Side-chain swaps in a minibinder against a YopX family protein

The target is a YopX family protein from Eubacteriales, possibly a single domain of it: MREILFKAKRKNWRDLPKEEWWVEGSYHHQTDYYGESCDKHYIIDGTETDMEGYGEHYEIDLETLCQYTGLKDKNGNRIWENDIISINTYDYMEPSEDFFGKVVYCEAWACWCIQQPDNEKPIPLCECEGSYQTDRFVEGSTFDNPELFEGE

The starting binder is: DEAEELIREFASMSPEDLRAALEEALRRQLRRVRERGARPSEGVYLYTLRSGRYLLMANGRPVRSISIEDGRIRIRRFRRR

Modelled complex:
Amino acid sequence: MREILFKAKRKNWRDLPKEEWWVEGSYHHQTDYYGESCDKHYIIDGTETDMEGYGEHYEIDLETLCQYTGLKDKNGNRIWENDIISINTYDYMEPSEDFFGKVVYCEAWACWCIQQPDNEKPIPLCECEGSYQTDRFVEGSTFDNPELFEGE
Amino acid sequence: DEAEELIREFASMSPEDLRAALEEALRRQLRRVRERGARPSEGVYLYTLRSGRYLLMANGRPVRSISIEDGRIRIRRFRRR
């Protein structure tokens, strides 16, 4: 079964130590709390339990919510939405061309793409492969490394 | 232009010389940013990537990646779509 994971920064993460900013797990949008309407967004970390014996719930900063693509880079790191990655392609018929940009989900095509800084349109990841070999590397994220993607 | 001149210079070096030249270029670049307030969106800048490769940017745009792989210099260009 393909892993279905999300990550996000915790709500008010600026007030937390850097190592506590990001949490990973299942995304939960709660719209009801004991019969009353609410609008709360959580990551549930099933590897930990709260005092009640449930998975640890972390309220999140929704603007930072990222989905796992299901892909790992050459070093085994999970590739997440909004990660900045490089893609090295290797072909038998040179020259090969690489890609560098952020990972986005293209709803029109229902697929993961790379958005390069100076391109108008994202490119599906399936179109960013070499005939011989394709190496992907996580280089950062737009949240932590905006300088790598800002073209201004 | 400046970026193409740097690429030609880097491509002509041995791997050992290239590594030294890249580190020196990074040190000079850091001083330029600190002392003159130079901005990465203007001019030619070099970045170290988490993967251990180097990214050469010109006017805020990626131009080349530079690496030493299996004792060989790899200077690669990016797709322009």

All structures and binding effects here are computed rather than measured.

Is the R79W variant affinity-enhancing, affinity-reducing or neutral? Neutral, by prediction, so the starting binder remains the current lead. In this binder loop, tryptophan trades arginine's contact with target E97 for one with I123. It keeps the contact with F99 and the backbone hydrogen bonds to D98 and Q116.

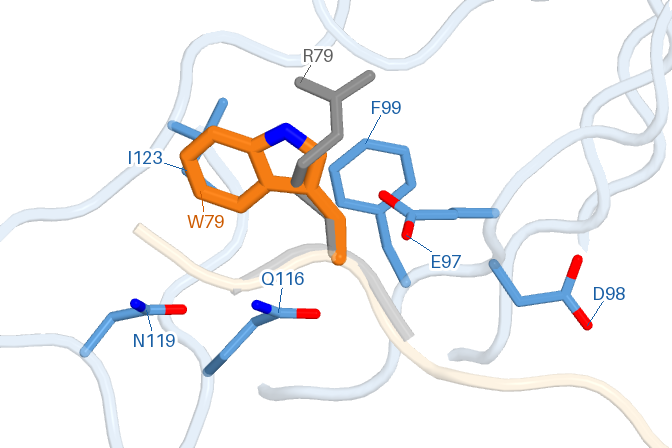
R79W near target E97, F99 and I123, with the old side chain gray, the new one orange and target residues blue. The close-ups each come from a single predicted structure, whose polar contacts are dashed; only those that persist from model to model count as bonds in the text.

Is binding preserved, improved or reduced following L49F? Reduced, in the prediction, and the swap is dropped. Leucine, on the binder's first strand, touches target F100, E139 and L148, whereas phenylalanine reaches only the first two. A flat ring may fit this largely hydrophobic patch less well than a branched side chain.

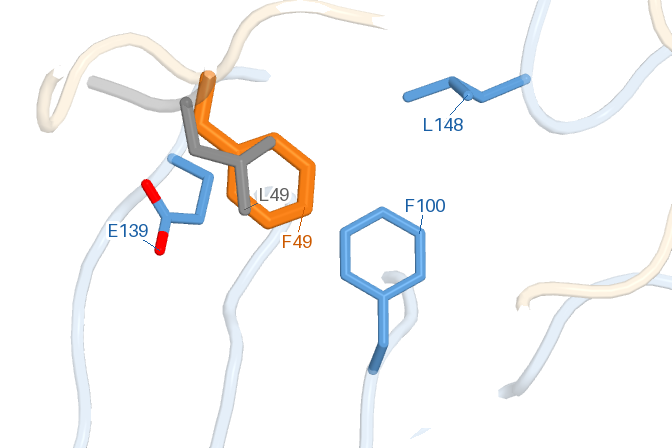
L49F beside target F100, E139 and L148.

Does R50M help or hurt? Neither, as modelled, and the lead stays. This binder loop residue holds target E139 through a backbone hydrogen bond, which methionine retains while adding contact with V138. The arginine's charge therefore seems dispensable.

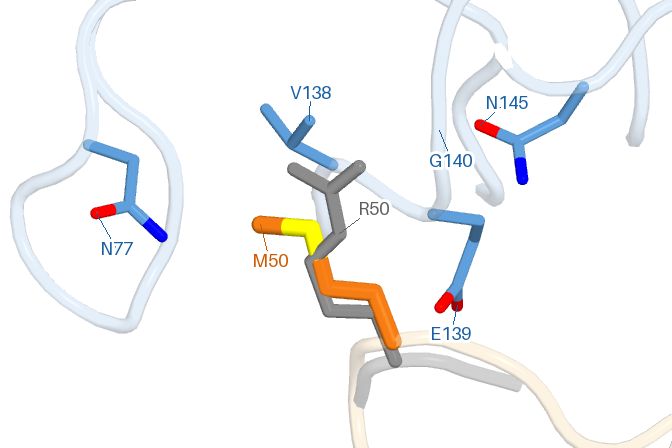
R50M beside target V138, E139 and G140.

How does E69K change affinity? It is predicted to lower it, so glutamate stays. On the binder's third strand, E69 only grazes target N88 and Y90, and lysine makes no lasting contact. Binder R76 also loses its close contact with both residues, perhaps because the reversed charge unsettles this arginine-rich part of the sheet.

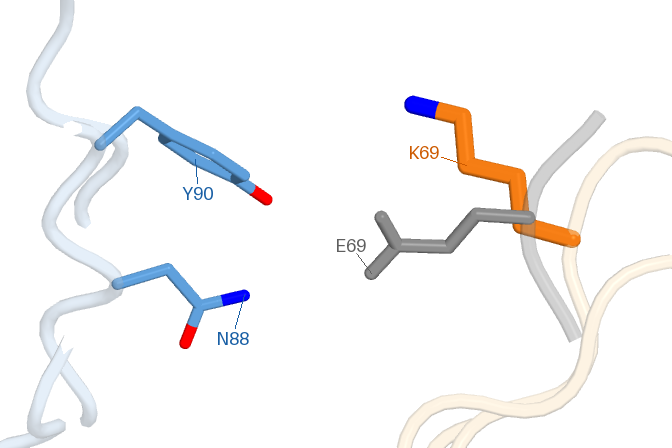
E69K near target N88 and Y90.

Does P62T enhance affinity, reduce it or leave it alone? It reduces computed affinity and is set aside. Proline, also on the third strand, rests against target F100 and P117, while threonine keeps only P117. The nonpolar ring may suit these neighbors better than a hydroxyl-bearing side chain does.

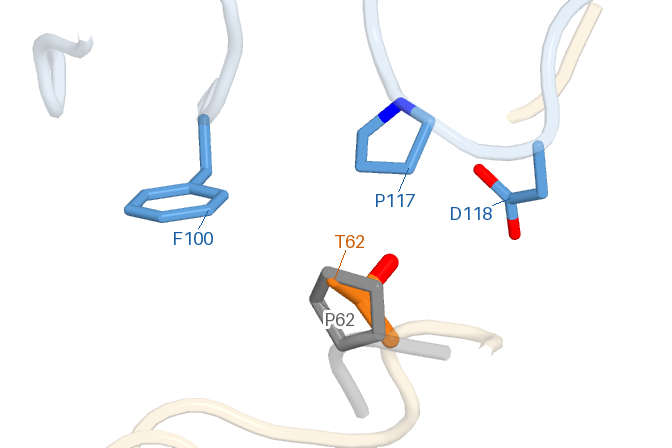
P62T beside target F100 and P117.

What becomes of binding after R77K? It is expected to be preserved, leaving the lead unchanged. Lysine gives up this binder loop residue's salt bridge and contact with target E97 but keeps the backbone pairing with D98. That pairing seems to matter more than the side chain.

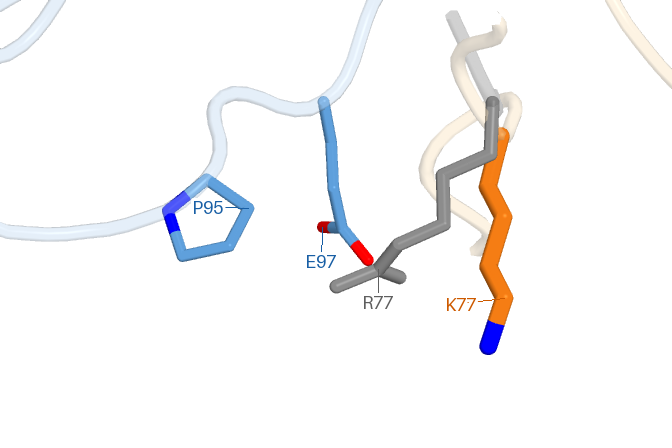
R77K near target P95 and E97.

Is S41A a help or a hindrance? Neither, by prediction, and it is not carried forward. Serine and alanine both lack a steady target contact in this binder loop. Elsewhere, binder Y47 gains a hydrogen bond to target E147 while L49 and R76 lose some packing, with no evident net effect.

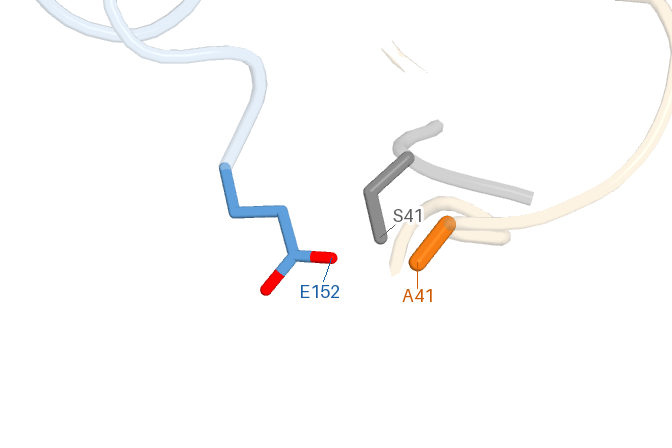
S41A with target E152 nearby.

What does M57R do to affinity? It raises predicted affinity, and this variant becomes the current lead. Methionine, on the binder's second strand, merely brushes target L148. Arginine hydrogen-bonds to the backbone of L148 and F149 and lies against G151, which binder Y47 now also engages. It probably caps the target's last short helix, whose exposed carbonyls suit a positive hydrogen-bond donor. Binder P62 loses touch with target F100, so that contact is apparently not essential.

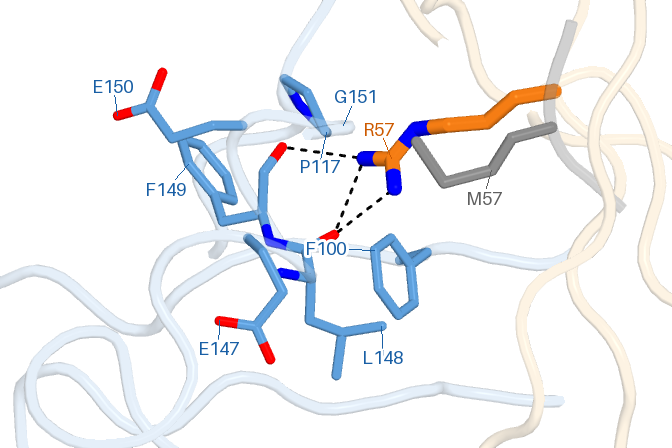
M57R beside target L148, F149 and G151.

Is S65Y enhancing, reducing or neutral? Strongly affinity-reducing in the prediction, so serine stays. On the binder's third strand, serine only skims target D98, while tyrosine presses against it and hydrogen-bonds to N88. However, binder R76 loses contact with N88, and binder F78 with D98. The large ring may crowd its neighbors out of a polar site.

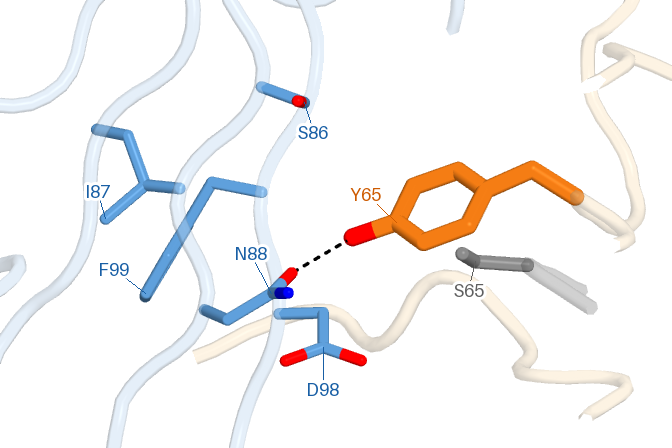
S65Y beside target N88 and D98.

Is binding preserved, improved or reduced with R53H? Preserved, as computed, and the lead stands. Arginine on the binder's second strand leans on target F137, whereas histidine has no steady partner. Binder R50 takes over F137 and swaps its backbone bond to target E139 for a salt bridge, which may compensate.

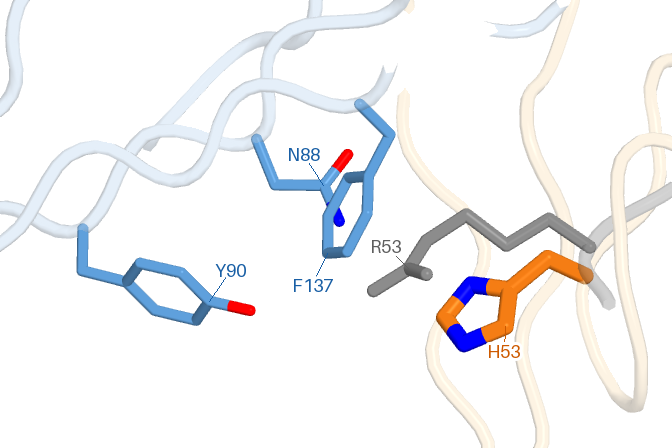
R53H near target N88, Y90 and F137.

Does R76Y help or hurt? It hurts predicted binding badly and is discarded. From the binder's fourth strand, arginine hydrogen-bonds to target Y90 and the T89 backbone and forms a salt bridge with D98. Tyrosine still touches N88 and D98 but makes none of those bonds. A bulky ring without polar links seems ill suited to this site.

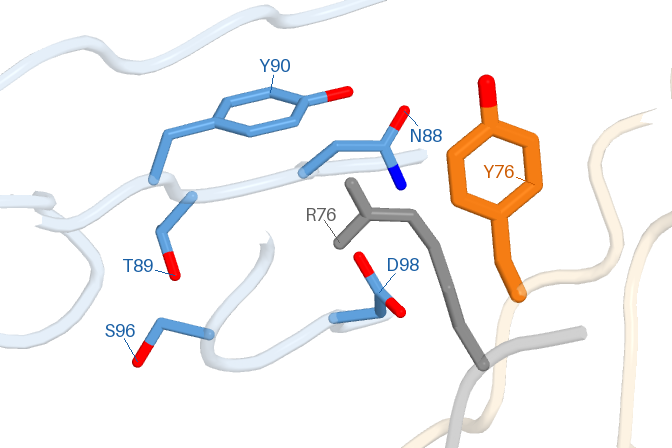
R76Y among target N88, T89, Y90 and D98.

How does E5A change affinity? It leaves modelled affinity about the same and is not kept. The position lies in the binder's first helix, where neither side chain engages the target. Binder R79 loses a salt bridge to target E97 at no apparent cost.

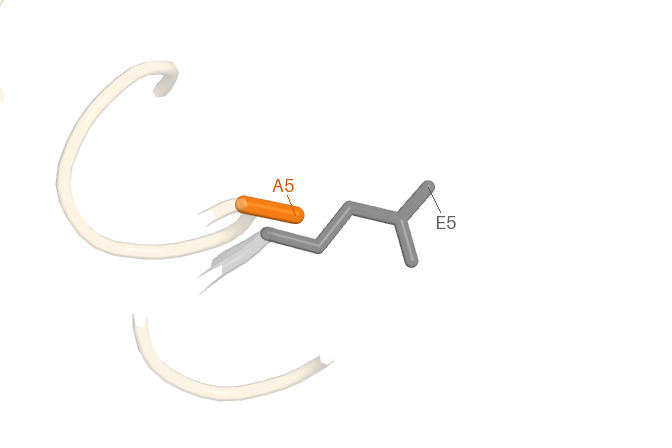
E5A, with no target residue close enough to be drawn.

Is the R61G variant stronger, weaker or unchanged? Weaker, by prediction, so arginine stays. On the binder's third strand, it forms a salt bridge with target D118, which glycine scarcely reaches. Binder R80 picks up a bridge to D118, apparently without making up the loss. Glycine's flexibility may also loosen the strand.

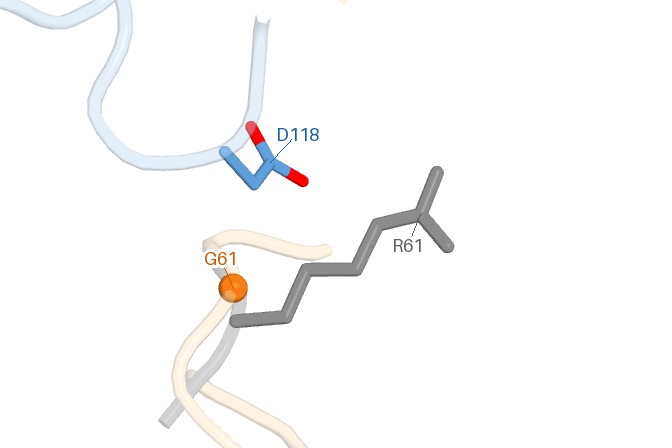
R61G beside target D118.

How does binding respond to R79W on the lead carrying M57R? It is predicted to improve, making M57R/R79W the current lead. Tryptophan gives up a salt bridge with target E97, keeps the backbone bonds to D98 and Q116, and lies against F99 and I123, plausible partners for a large hydrophobic ring. It made the same contacts in the starting binder, so they do not explain why it helps only now.

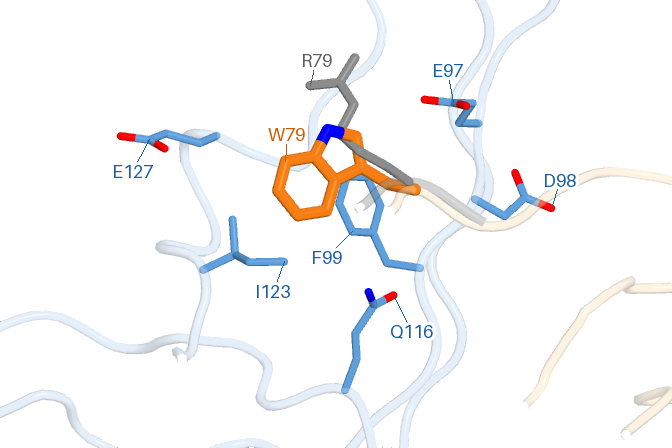
R79W in the M57R binder, beside target E97, F99 and I123.

Does R76N help or hurt? It helps, as modelled, and joins the lead. Asparagine gives up arginine's salt bridge with target D98 and its contacts with T89 and Y90, and instead hydrogen-bonds to S96 and D98. Binder S65 now bonds to target D98, and binder E69 to N88 and Y90. Taken with R76Y, this suggests that the position needs hydrogen bonds more than charge, and that a short side chain leaves its neighbors room to form their own.

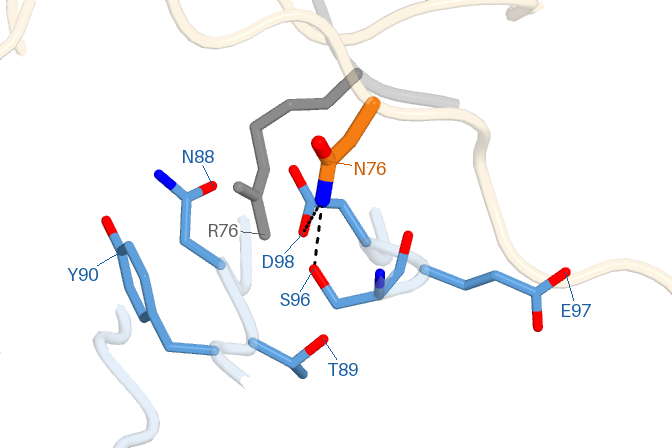
R76N near target N88, Y90, S96 and D98.

What does R57H do to affinity? It lowers predicted affinity sharply, so arginine stays. Histidine only grazes target E147 and L148. The hydrogen bonds to the L148 and F149 backbone vanish, as does binder Y47's hold on target G151. Histidine is shorter and mostly uncharged, and like methionine it seems unable to cap the helix.

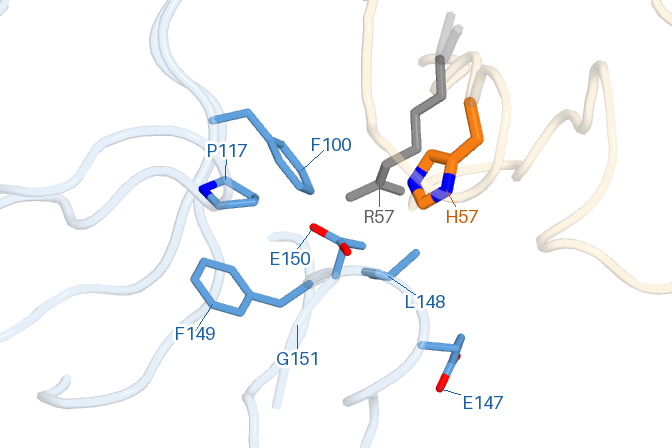
R57H near target E147, L148, F149 and G151.

The best design overall carries M57R/R76N/R79W. It is predicted to bind far better than the starting binder, with a confidently modelled interface.

Its sequence is: DEAEELIREFASMSPEDLRAALEEALRRQLRRVRERGARPSEGVYLYTLRSGRYLLRANGRPVRSISIEDGRIRINRFWRR

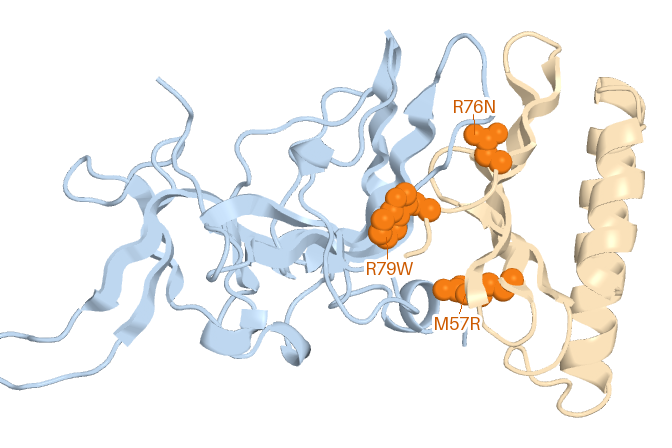
The final complex, with the target pale blue, the binder pale orange and the side chains that differ from the start as orange spheres.

What does this target want from a binder? The predictions favor arginine at binder position 57, donating hydrogen bonds to the backbone of target L148 and F149, with binder Y47 reaching G151 alongside. Around target N88, Y90, S96 and D98, they favor a polar network, with a small serine at binder position 65, glutamate at 69 and asparagine at 76. Binder R74 joins this network in the final model, though it is untested by any swap.

The target's hydrophobic surface, including F99, F100, P117, I123 and L148, is met by binder L49, L55, P62, F78 and W79. Tryptophan's predicted advantage appears only with R57 present, and L55 and F78 are untested. Binder R61 supplies a positive partner for target D118. Binder positions 50 and 77 appear to work mainly through their backbones and tolerate the swaps tried, as do 5, 41 and 53.

The predictions argue most strongly against tyrosine at binder positions 65 or 76 and histidine at 57. They also disfavor phenylalanine at 49, glycine at 61, threonine at 62 and lysine at 69.